# Side-chain swaps in an antibody Fv against a Victivallis vadensis thioredoxin family protein

A tryptophan lying just before a pair of closely spaced cysteines marked the site on the target, a thioredoxin family protein from Victivallis vadensis. The binder was an antibody Fv with a heavy chain (HC) and a light chain (LC), each numbered sequentially rather than by an antibody scheme. All structures and outcomes here were predicted computationally, and none was tested by experiment.

Target: MKKYLTMMMFGALLTVFGLSAGALDKAWFTDYKKAEAVAKEKKLPILALFTGSDWCPYCIKLEKEVLKTPAFKKATDGKFVLLYLDFPRKKELPAALARQNKELYGKYGVQGYPTTVILNADGKVLGRIGGYAPAKAWFKQLDDIVKAK

Starting design: VH: DVQLQESGPSLVKPSQTLSLTCSVTGDSITNGFWSWIRKFPGNRLEYMGYVDEDGFTYYNPSLKSRISITRDTSKNQYYLDLNSVTTEDTATYYCANLLMDYWGQGTLVTVSA VL: DIVLTQSPATLSVTPGNSVSLSCRASQSVSAALHWYQQKSHESPRLLIKAASELESGIPSRFSGSGSGTDFTLSINSVETEDFGMYFCQQGAFLPPTFGGGTKLEIK

Predicted starting complex, target first:
């Protein structure tokens, strides 16, 4: 019930504002505070994706080749809280969400799209996957970040 | 097979606009991303920008207000306009798809008084 | 922008010998690093994509390795048709950027 209601709320909000372009079918959070609360409760790291979902070709490629695959689901289900931080150019986000995403981009020193930042539940950076990477290399980097814990 | 061919003037005077055409065959320019790249004397390559499948553009910040990329889907062509050129814009200009596995033959454009 | 530094700038080799060309990125590009060959008066030709994936139609004497910031293009038993310029290109972040090139020439 809680998972379904949370997913419906985020999905409905994103659909109404046209925010859903990619990996949101895997119950990604868009609100940082909600993701952080779940991460603390479940003692899981956060996988935060900074993306240009509707314009960035490297982001679109990553989504198709990695994020929308069974391998990604297997690698992340029960292991990460997923946080989707979109910067679209062909549609508008709600102002509060756009402001949140811009603030997090600056806070974590992100310098391009796509960027994946792995955070602990307290918001400390555990590792980064900068830019597009082919699936094998992307999953290896994720695994290396996890093993360094 | 996708083929790209550049066309346009080989000589442009300083302060003018450099205008080039890329003609694409073997695929529609409404499928994927289509790029302009240039190679300077001395072998330095610079990615200039793209037009995407919806007609939106990306420009390298180094070229910011000087560059314009447009397209005509009925002719399956896309275009480069580079404003206010100087001799430093002398280069071989290529069109290519985003992945840069298909390139045109290139066209040398000399900017000279 | 991500800077790609290629070395050496020029590499002289006798046909039949093997060579390696280096590309270093100013920050990690994971495996999104591609290699091109360009001969005089020709357009660039993709050789290796994604650090190590040989492009269709490219001879198997070409190979690529590396990840992160350090990449190598290897040519086993160089043939006379291999002489020319070699460029690396990163496709991890916009804008894509290119290395300054390595000229492979006959010794």
């Amino acid at each position: 019930m809680k998972k379904y209601l949370t997913m419906m709320m985020f999905g409905a909000l994103l659909t109404v504002f046209g925010l859903s372009a990619g990996a949101l079918d895997k119950a990604w959070f868009t609100d940082y505070k909600k993701a952080e609360a779940v991460a603390k409760e479940k003692k899981l790291p956060i996988l935060a994706l900074f993306t240009g979902s509707d314009w960035c070709p490297y982001c679109i490629k990553l989504e198709k080749e990695v994020l929308k695959t069974p391998a990604f689901k297997k690698a992340t289900d029960g292991k990460f809280v997923l946080l989707y931080l979109d910067f679209p150019r062909k549609k508008e986000l709600p102002a509060a969400l756009a402001r949140q995403n811009k603030e997090l981009y600056g806070k974590y020193g992100v310098q391009g799209y796509p960027t994946t930042v792995i955070l602990n539940a307290d918001g400390k950076v555990l590792g980064r996957i900068g830019g597009y990477a082919p699936a094998k290399a992307w999953f290896k980097q994720l695994d290396d970040i996890v093993k360094a814990k | 097979d996708v083929q790209l061919q550049e066309s346009g003037p080989s000589l442009v005077k300083p302060s003018q606009t450099l205008s080039l055409t890329c003609s694409v065959t073997g695929d529609s320019i409404t499928n994927g991303f289509w790029s302009w790249i240039r190679k300077f004397p001395g072998n330095r390559l610079e990615y200039m920008g793209y037009v995407d499948e919806d007609g939106f553009t990306y420009y390298n910040p180094s070229l910011k207000s000087r560059i314009s990329i447009t397209r005509d889907t009925s002719k399956n062509q896309y275009y480069l306009d580079l404003n206010s050129v100087t001799t430093e814009d002398t280069a071989t200009y290529y069109c290519a798809n985003l992945l840069m596995d298909y390139w045109g033959q290139g066209t040398l454009v000399t900017v000279s008084a | 922008d991500i800077v790609l530094t290629q070395s050496p700038a020029t590499l002289s080799v006798t046909p039949g010998n093997s060579v390696s060309l280096s590309c270093r990125a100013s920050q990690s590009v994971s495996a999104a690093l591609h290699w091109y060959q360009q001969k005089s008066h020709e357009s660039p030709r993709l050789l290796i994509k994604a650090a190590s994936e040989l492009e269709s139609g490219i001879p198997s004497r070409f190979s690529g390795s590396g990840s992160g910031t350090d990449f190598t293009l290897s040519i086993n038993s160089v043939e006379t048709e291999d002489f020319g310029m070699y460029f690396c290109q990163q496709g991890a972040f916009l804008p894509p950027t290119f290395g300054g090139g390595t000229k492979l020439e006959i010794k």

At the start, the HC met target W55, P57 and K90, while the LC reached from target P57 and Y58 across G112, Y113 and G130 to P134, as far as Q141. Each variant was made from, and compared with, the current lead, initially this starting design.

## 1. LC positions 27 and 92

The first variant swapped Q to N at position 27 and A to L at position 92 of the LC. Q27, in CDR-L1, had grazed target Q111. A92, in CDR-L3, had rested against target G131 and shared a backbone-to-backbone hydrogen bond with target Y132.

The variant came out far behind in the prediction, with no reliable placement on the target. Leucine may have crowded the closely paired backbones, although the two swaps were not separated.

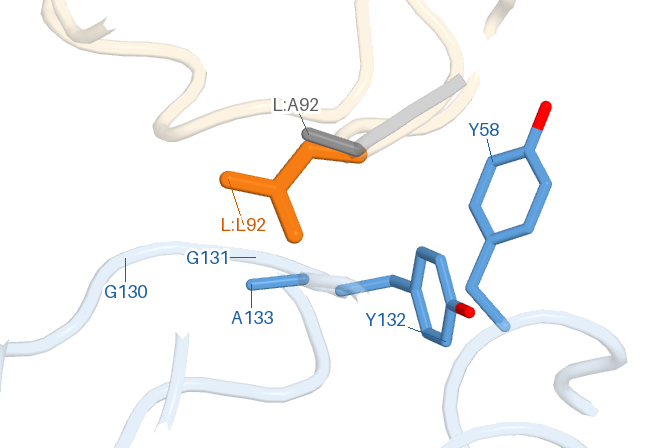
LC A to L at position 92, overlaid on the earlier pose, with the old side chain gray, the new one orange, and target Y58 and G130 to A133 blue. Throughout, dashed lines are the polar contacts of just the one model drawn; the text follows the consensus of the predictions, so the two can differ.

## 2. LC positions 27 and 94

LC Q to R at position 27 was paired with LC L to D at position 94. Q27 had only brushed target Q111, whereas L94, in CDR-L3, had lain against target P57 and Y58.

The prediction put this pair far behind, and no dependable pose emerged. A charge against two largely nonpolar rings was a plausible cause, but the arginine could also have contributed.

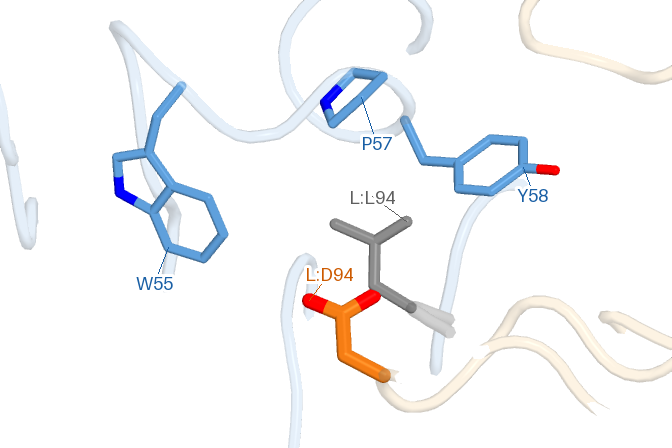
LC L to D at position 94, with target W55, P57 and Y58.

## 3. HC position 58

A single swap in CDR-H2 changed Y to I at position 58. This HC tyrosine had made only marginal contact with target R89.

The variant came out behind the current lead. Isoleucine grazed target W55 and R89, so the contacts offered little explanation for the decline.

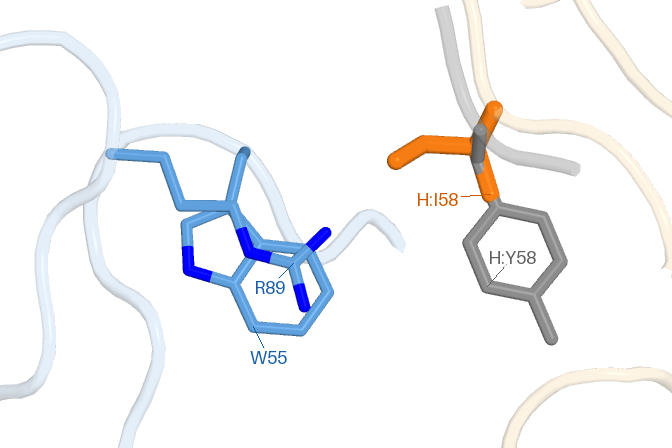
HC Y to I at position 58, with target W55 and R89.

## 4. LC positions 31 and 32

Two CDR-L1 neighbours changed together, A to S at position 31 and A to S at position 32. The alanines had sat against target P134 and Y132, respectively.

This variant fell behind in the prediction. LC S32 kept the contact with target Y132 and added a hydrogen bond to its backbone, but LC S31 only skimmed target P134 and A137. The new bond perhaps failed to repay the looser packing and the cost of taking hydroxyl groups out of water.

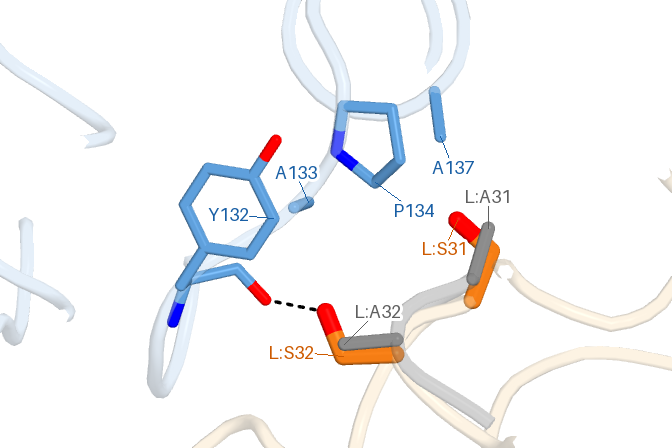
LC A to S at positions 31 and 32, with target Y132, A133, P134 and A137.

## 5. LC position 93

The next swap was F to H at position 93 in CDR-L3, where phenylalanine had covered target G112, Y113, G130 and G131.

Histidine came out far behind. It lost those contacts and made only glancing ones with target Y58 and Q111. Glycines leave the backbone accessible, and this patch probably suited a broad hydrophobic ring better than a smaller, more polar one.

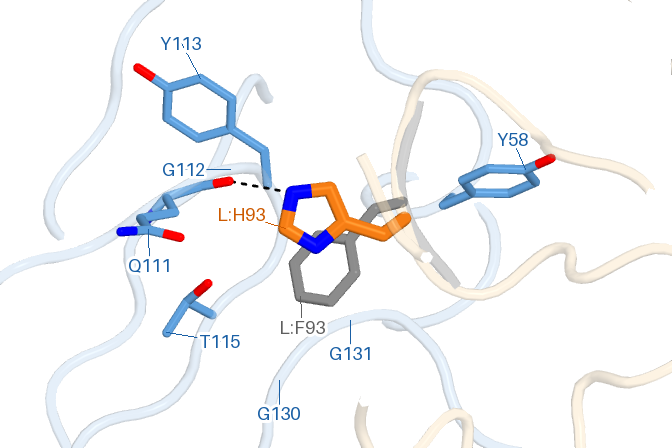
LC F to H at position 93, with target residues including Y58, Q111, G112, Y113, G130 and G131.

## 6. LC position 92

This variant carried only A to E at position 92, replacing the LC alanine that touched target G131 and paired with the backbone of target Y132.

It finished far behind in the prediction and could not be placed with confidence. The close approach of the backbones likely left little room for a long, charged side chain.

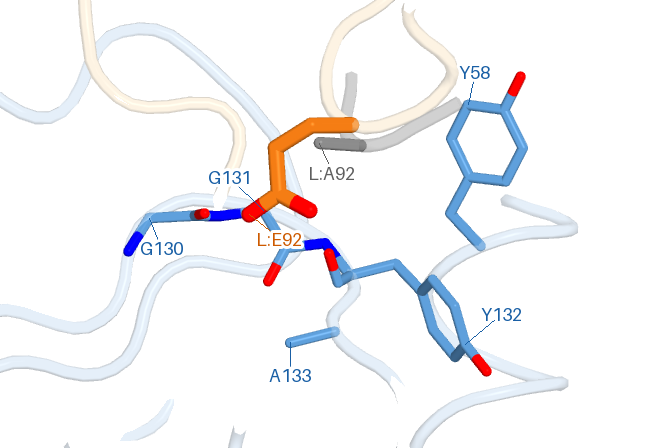
LC A to E at position 92, overlaid on the earlier pose, with target Y58 and G130 to A133.

## 7. LC position 94

LC L to D at position 94 was made alone, removing the leucine that leaned on target P57 and Y58.

Again the variant came out far behind, without a trustworthy pose. Aspartate was therefore enough to disrupt the modelled complex without the arginine of variant 2, consistent with a need for nonpolar contact here.

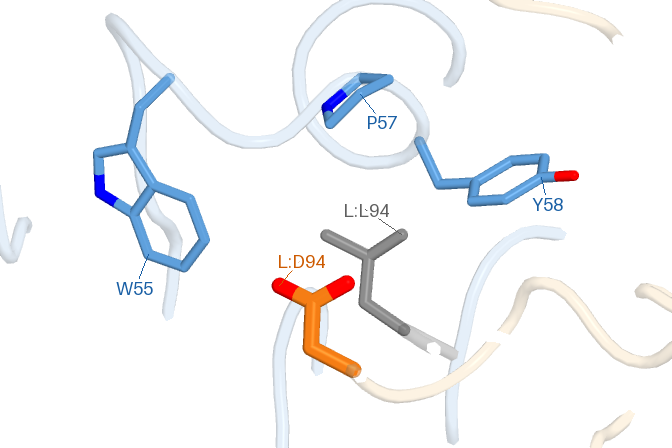
LC L to D at position 94, shown beside target W55, P57 and Y58.

## 8. LC position 91

In CDR-L3, G to T at position 91 added a side chain where glycine had lightly touched target Y58 and Y132.

The prediction placed the variant behind the current lead, even though LC T91 and LC P96 both now pressed against target Y58. The added contacts did not explain the result; a branched residue may have strained a loop shape that glycine allowed.

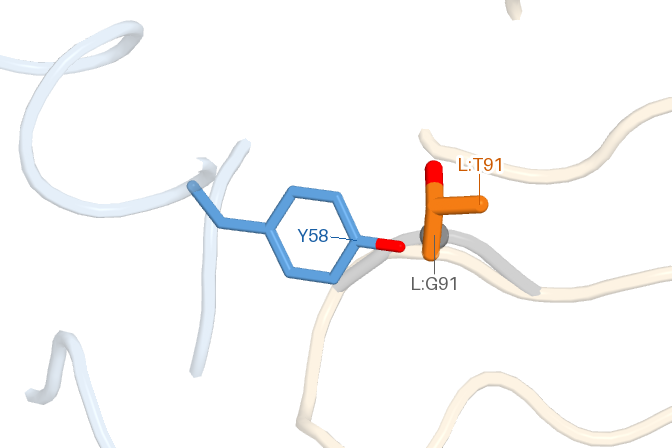
LC G to T at position 91, with target Y58.

## 9. HC position 33 and LC position 92

HC F to Y at position 33 accompanied LC A to Y at position 92. F33, in CDR-H1, had contacted target P57, and A92 had lain along target G131 and Y132.

Together they came out far behind, leaving the pose uncertain. A bulky ring at LC 92 fitted the crowding suspected with leucine and glutamate, though an effect of the new HC hydroxyl could not be excluded.

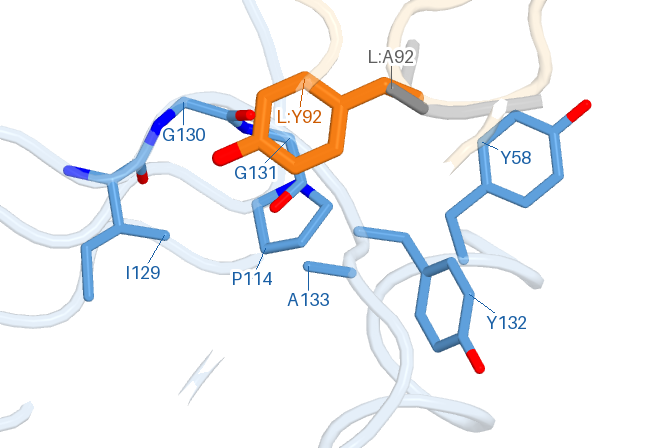
LC A to Y at position 92, overlaid on the earlier pose, with target Y58, P114 and I129 to A133.

## 10. LC positions 91 and 93

The LC received G to A at position 91 and F to S at position 93. G91 had skirted target Y58 and Y132, while F93 had spanned the target's glycine-rich patch.

This combination landed far behind in the prediction, with no convincing docked arrangement. Loss of the aromatic ring was a likely factor, but losing the glycine may have mattered too.

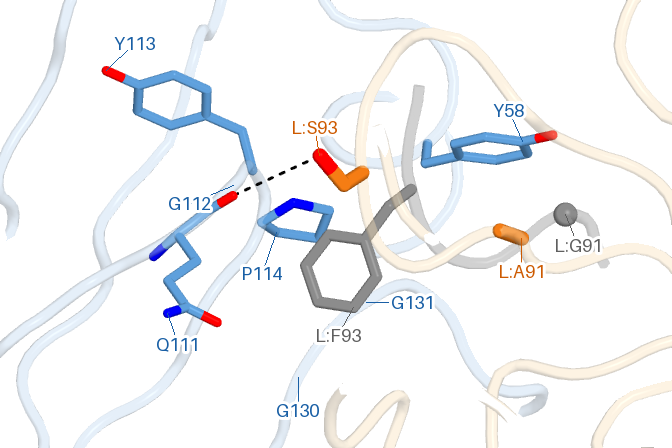
LC G to A at position 91 and F to S at position 93, with target Y58, Q111 to P114, G130 and G131.

## 11. HC positions 56 and 98

Two HC swaps were combined, F to I at position 56 in CDR-H2 and L to Q at position 98 in CDR-H3. F56 had lain against target K90, and L98 against target P57.

The variant trailed far behind the current lead and yielded no reliable pose. Removing an aromatic face from the lysine, bringing a polar amide to the proline, or both could have been responsible.

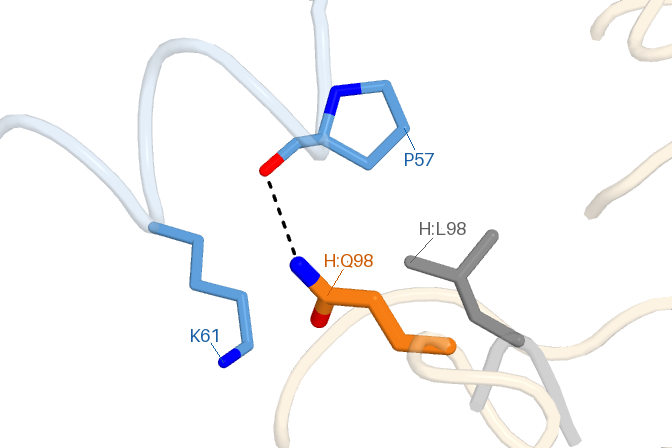
HC L to Q at position 98, with target P57 and K61.

## 12. LC positions 94 and 96

CDR-L3 took L to V at position 94 and P to A at position 96. The leucine had covered target P57 and Y58, and the proline had just reached that same tyrosine.

Although both replacements were nonpolar, the variant came out far behind, its placement unresolved. Valine may have been too short, or the loop may have needed the rigidity of proline.

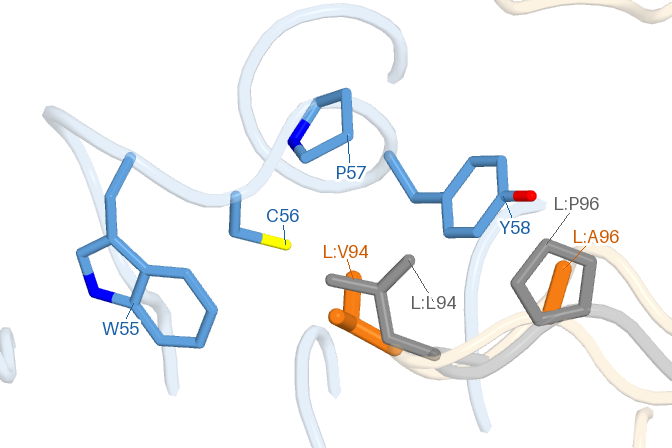
LC L to V at position 94 and P to A at position 96, with target W55 to Y58.

## 13. LC positions 31 and 93

The LC swaps were A to P at position 31 and F to P at position 93. A31 had met target P134, and F93 had rested on target G112, Y113, G130 and G131.

The prediction left this variant far behind, without a credible pose. The aromatic face was gone, and either proline could have distorted its loop.

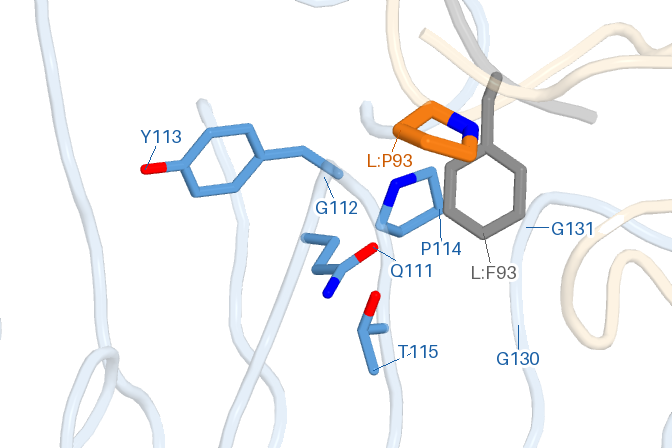
LC F to P at position 93, with target Q111 to T115, G130 and G131.

## 14. LC position 93

A lone LC swap, F to W at position 93, replaced the ring lying over target G112, Y113, G130 and G131.

The variant came out ahead in the prediction and became the current lead. LC W93 lay against target G112, G130 and G131, though no longer Y113. Its broader ring probably covered the exposed backbone more fully, in keeping with the setbacks in variants carrying histidine, serine or proline here.

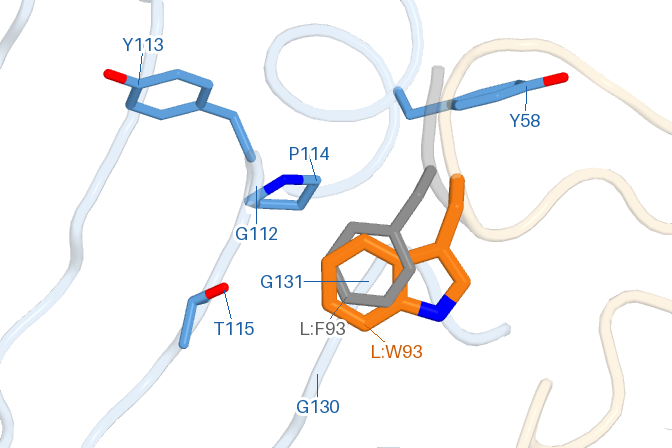
LC F to W at position 93, with target Y58, G112 to T115, G130 and G131.

## 15. HC position 100 and LC position 52

With LC W93 retained, HC M to K at position 100 in CDR-H3 joined LC S to D at position 52 in CDR-L2. Neither original residue had touched the target consistently.

The pair came out ahead, and both swaps were kept. Neither new residue made steady contact either, but LC A50 settled against target P134 while HC L98 lost its contact with target P57. A small shift in the loops or the pose was possible; direct contacts did not explain the gain, and neither swap could be credited alone.

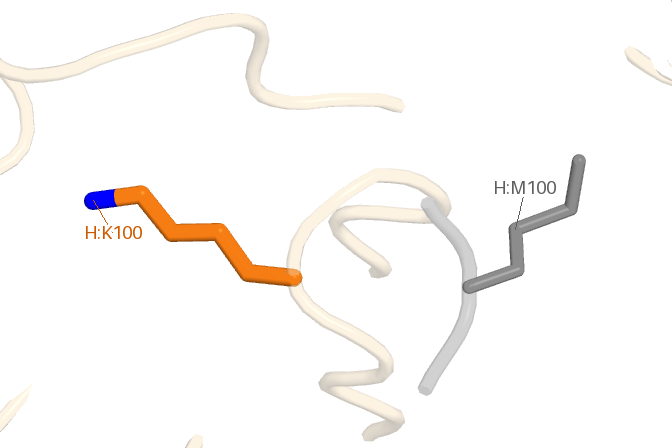
HC M to K at position 100, with the earlier binder overlaid on the new pose and no target residue near enough to draw.

## The final design and what the target favored

Variant 15 was the best overall, far ahead of the start in the prediction and with a confidently modelled interface. It carried LC W93, LC D52 and HC K100.

Final design: VH: DVQLQESGPSLVKPSQTLSLTCSVTGDSITNGFWSWIRKFPGNRLEYMGYVDEDGFTYYNPSLKSRISITRDTSKNQYYLDLNSVTTEDTATYYCANLLKDYWGQGTLVTVSA VL: DIVLTQSPATLSVTPGNSVSLSCRASQSVSAALHWYQQKSHESPRLLIKAADELESGIPSRFSGSGSGTDFTLSINSVETEDFGMYFCQQGAWLPPTFGGGTKLEIK

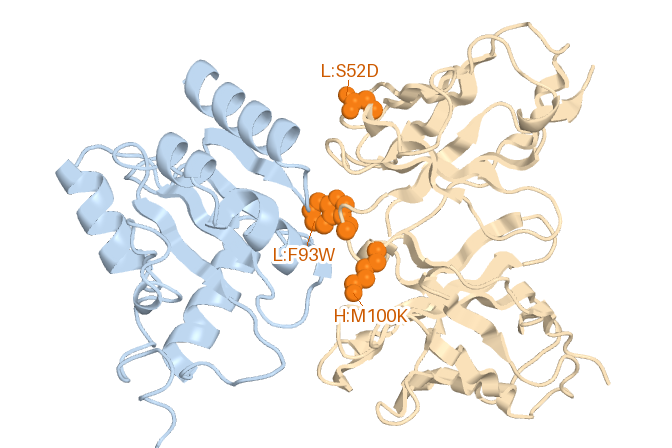
The final complex, with the target pale blue, the binder pale orange and side chains that differ from the start as orange spheres.

The predictions favored a closely fitted CDR-L3: a broad aromatic at LC 93 over target G112, G130 and G131, a small alanine at LC 92 pairing with the backbone of target Y132, and leucine at LC 94 against target P57 and Y58. They also favored keeping glycine at LC 91 and the alanine pair at LC 31 and 32, beside target P134 and Y132.

Around this core, HC F33 covered target P57 and I60, HC Y50 hydrogen-bonded to the backbone of target W55, and LC S30 to target Q141. HC D52 and D54 formed salt bridges with target K90, with HC F56 alongside. These contacts featured in the final model, but no variant isolated their value.

The predictions argued against bulk or charge at LC 92, small or polar residues at LC 93, and an acidic residue at LC 94. An extra hydrogen bond or contact did not by itself improve predicted binding.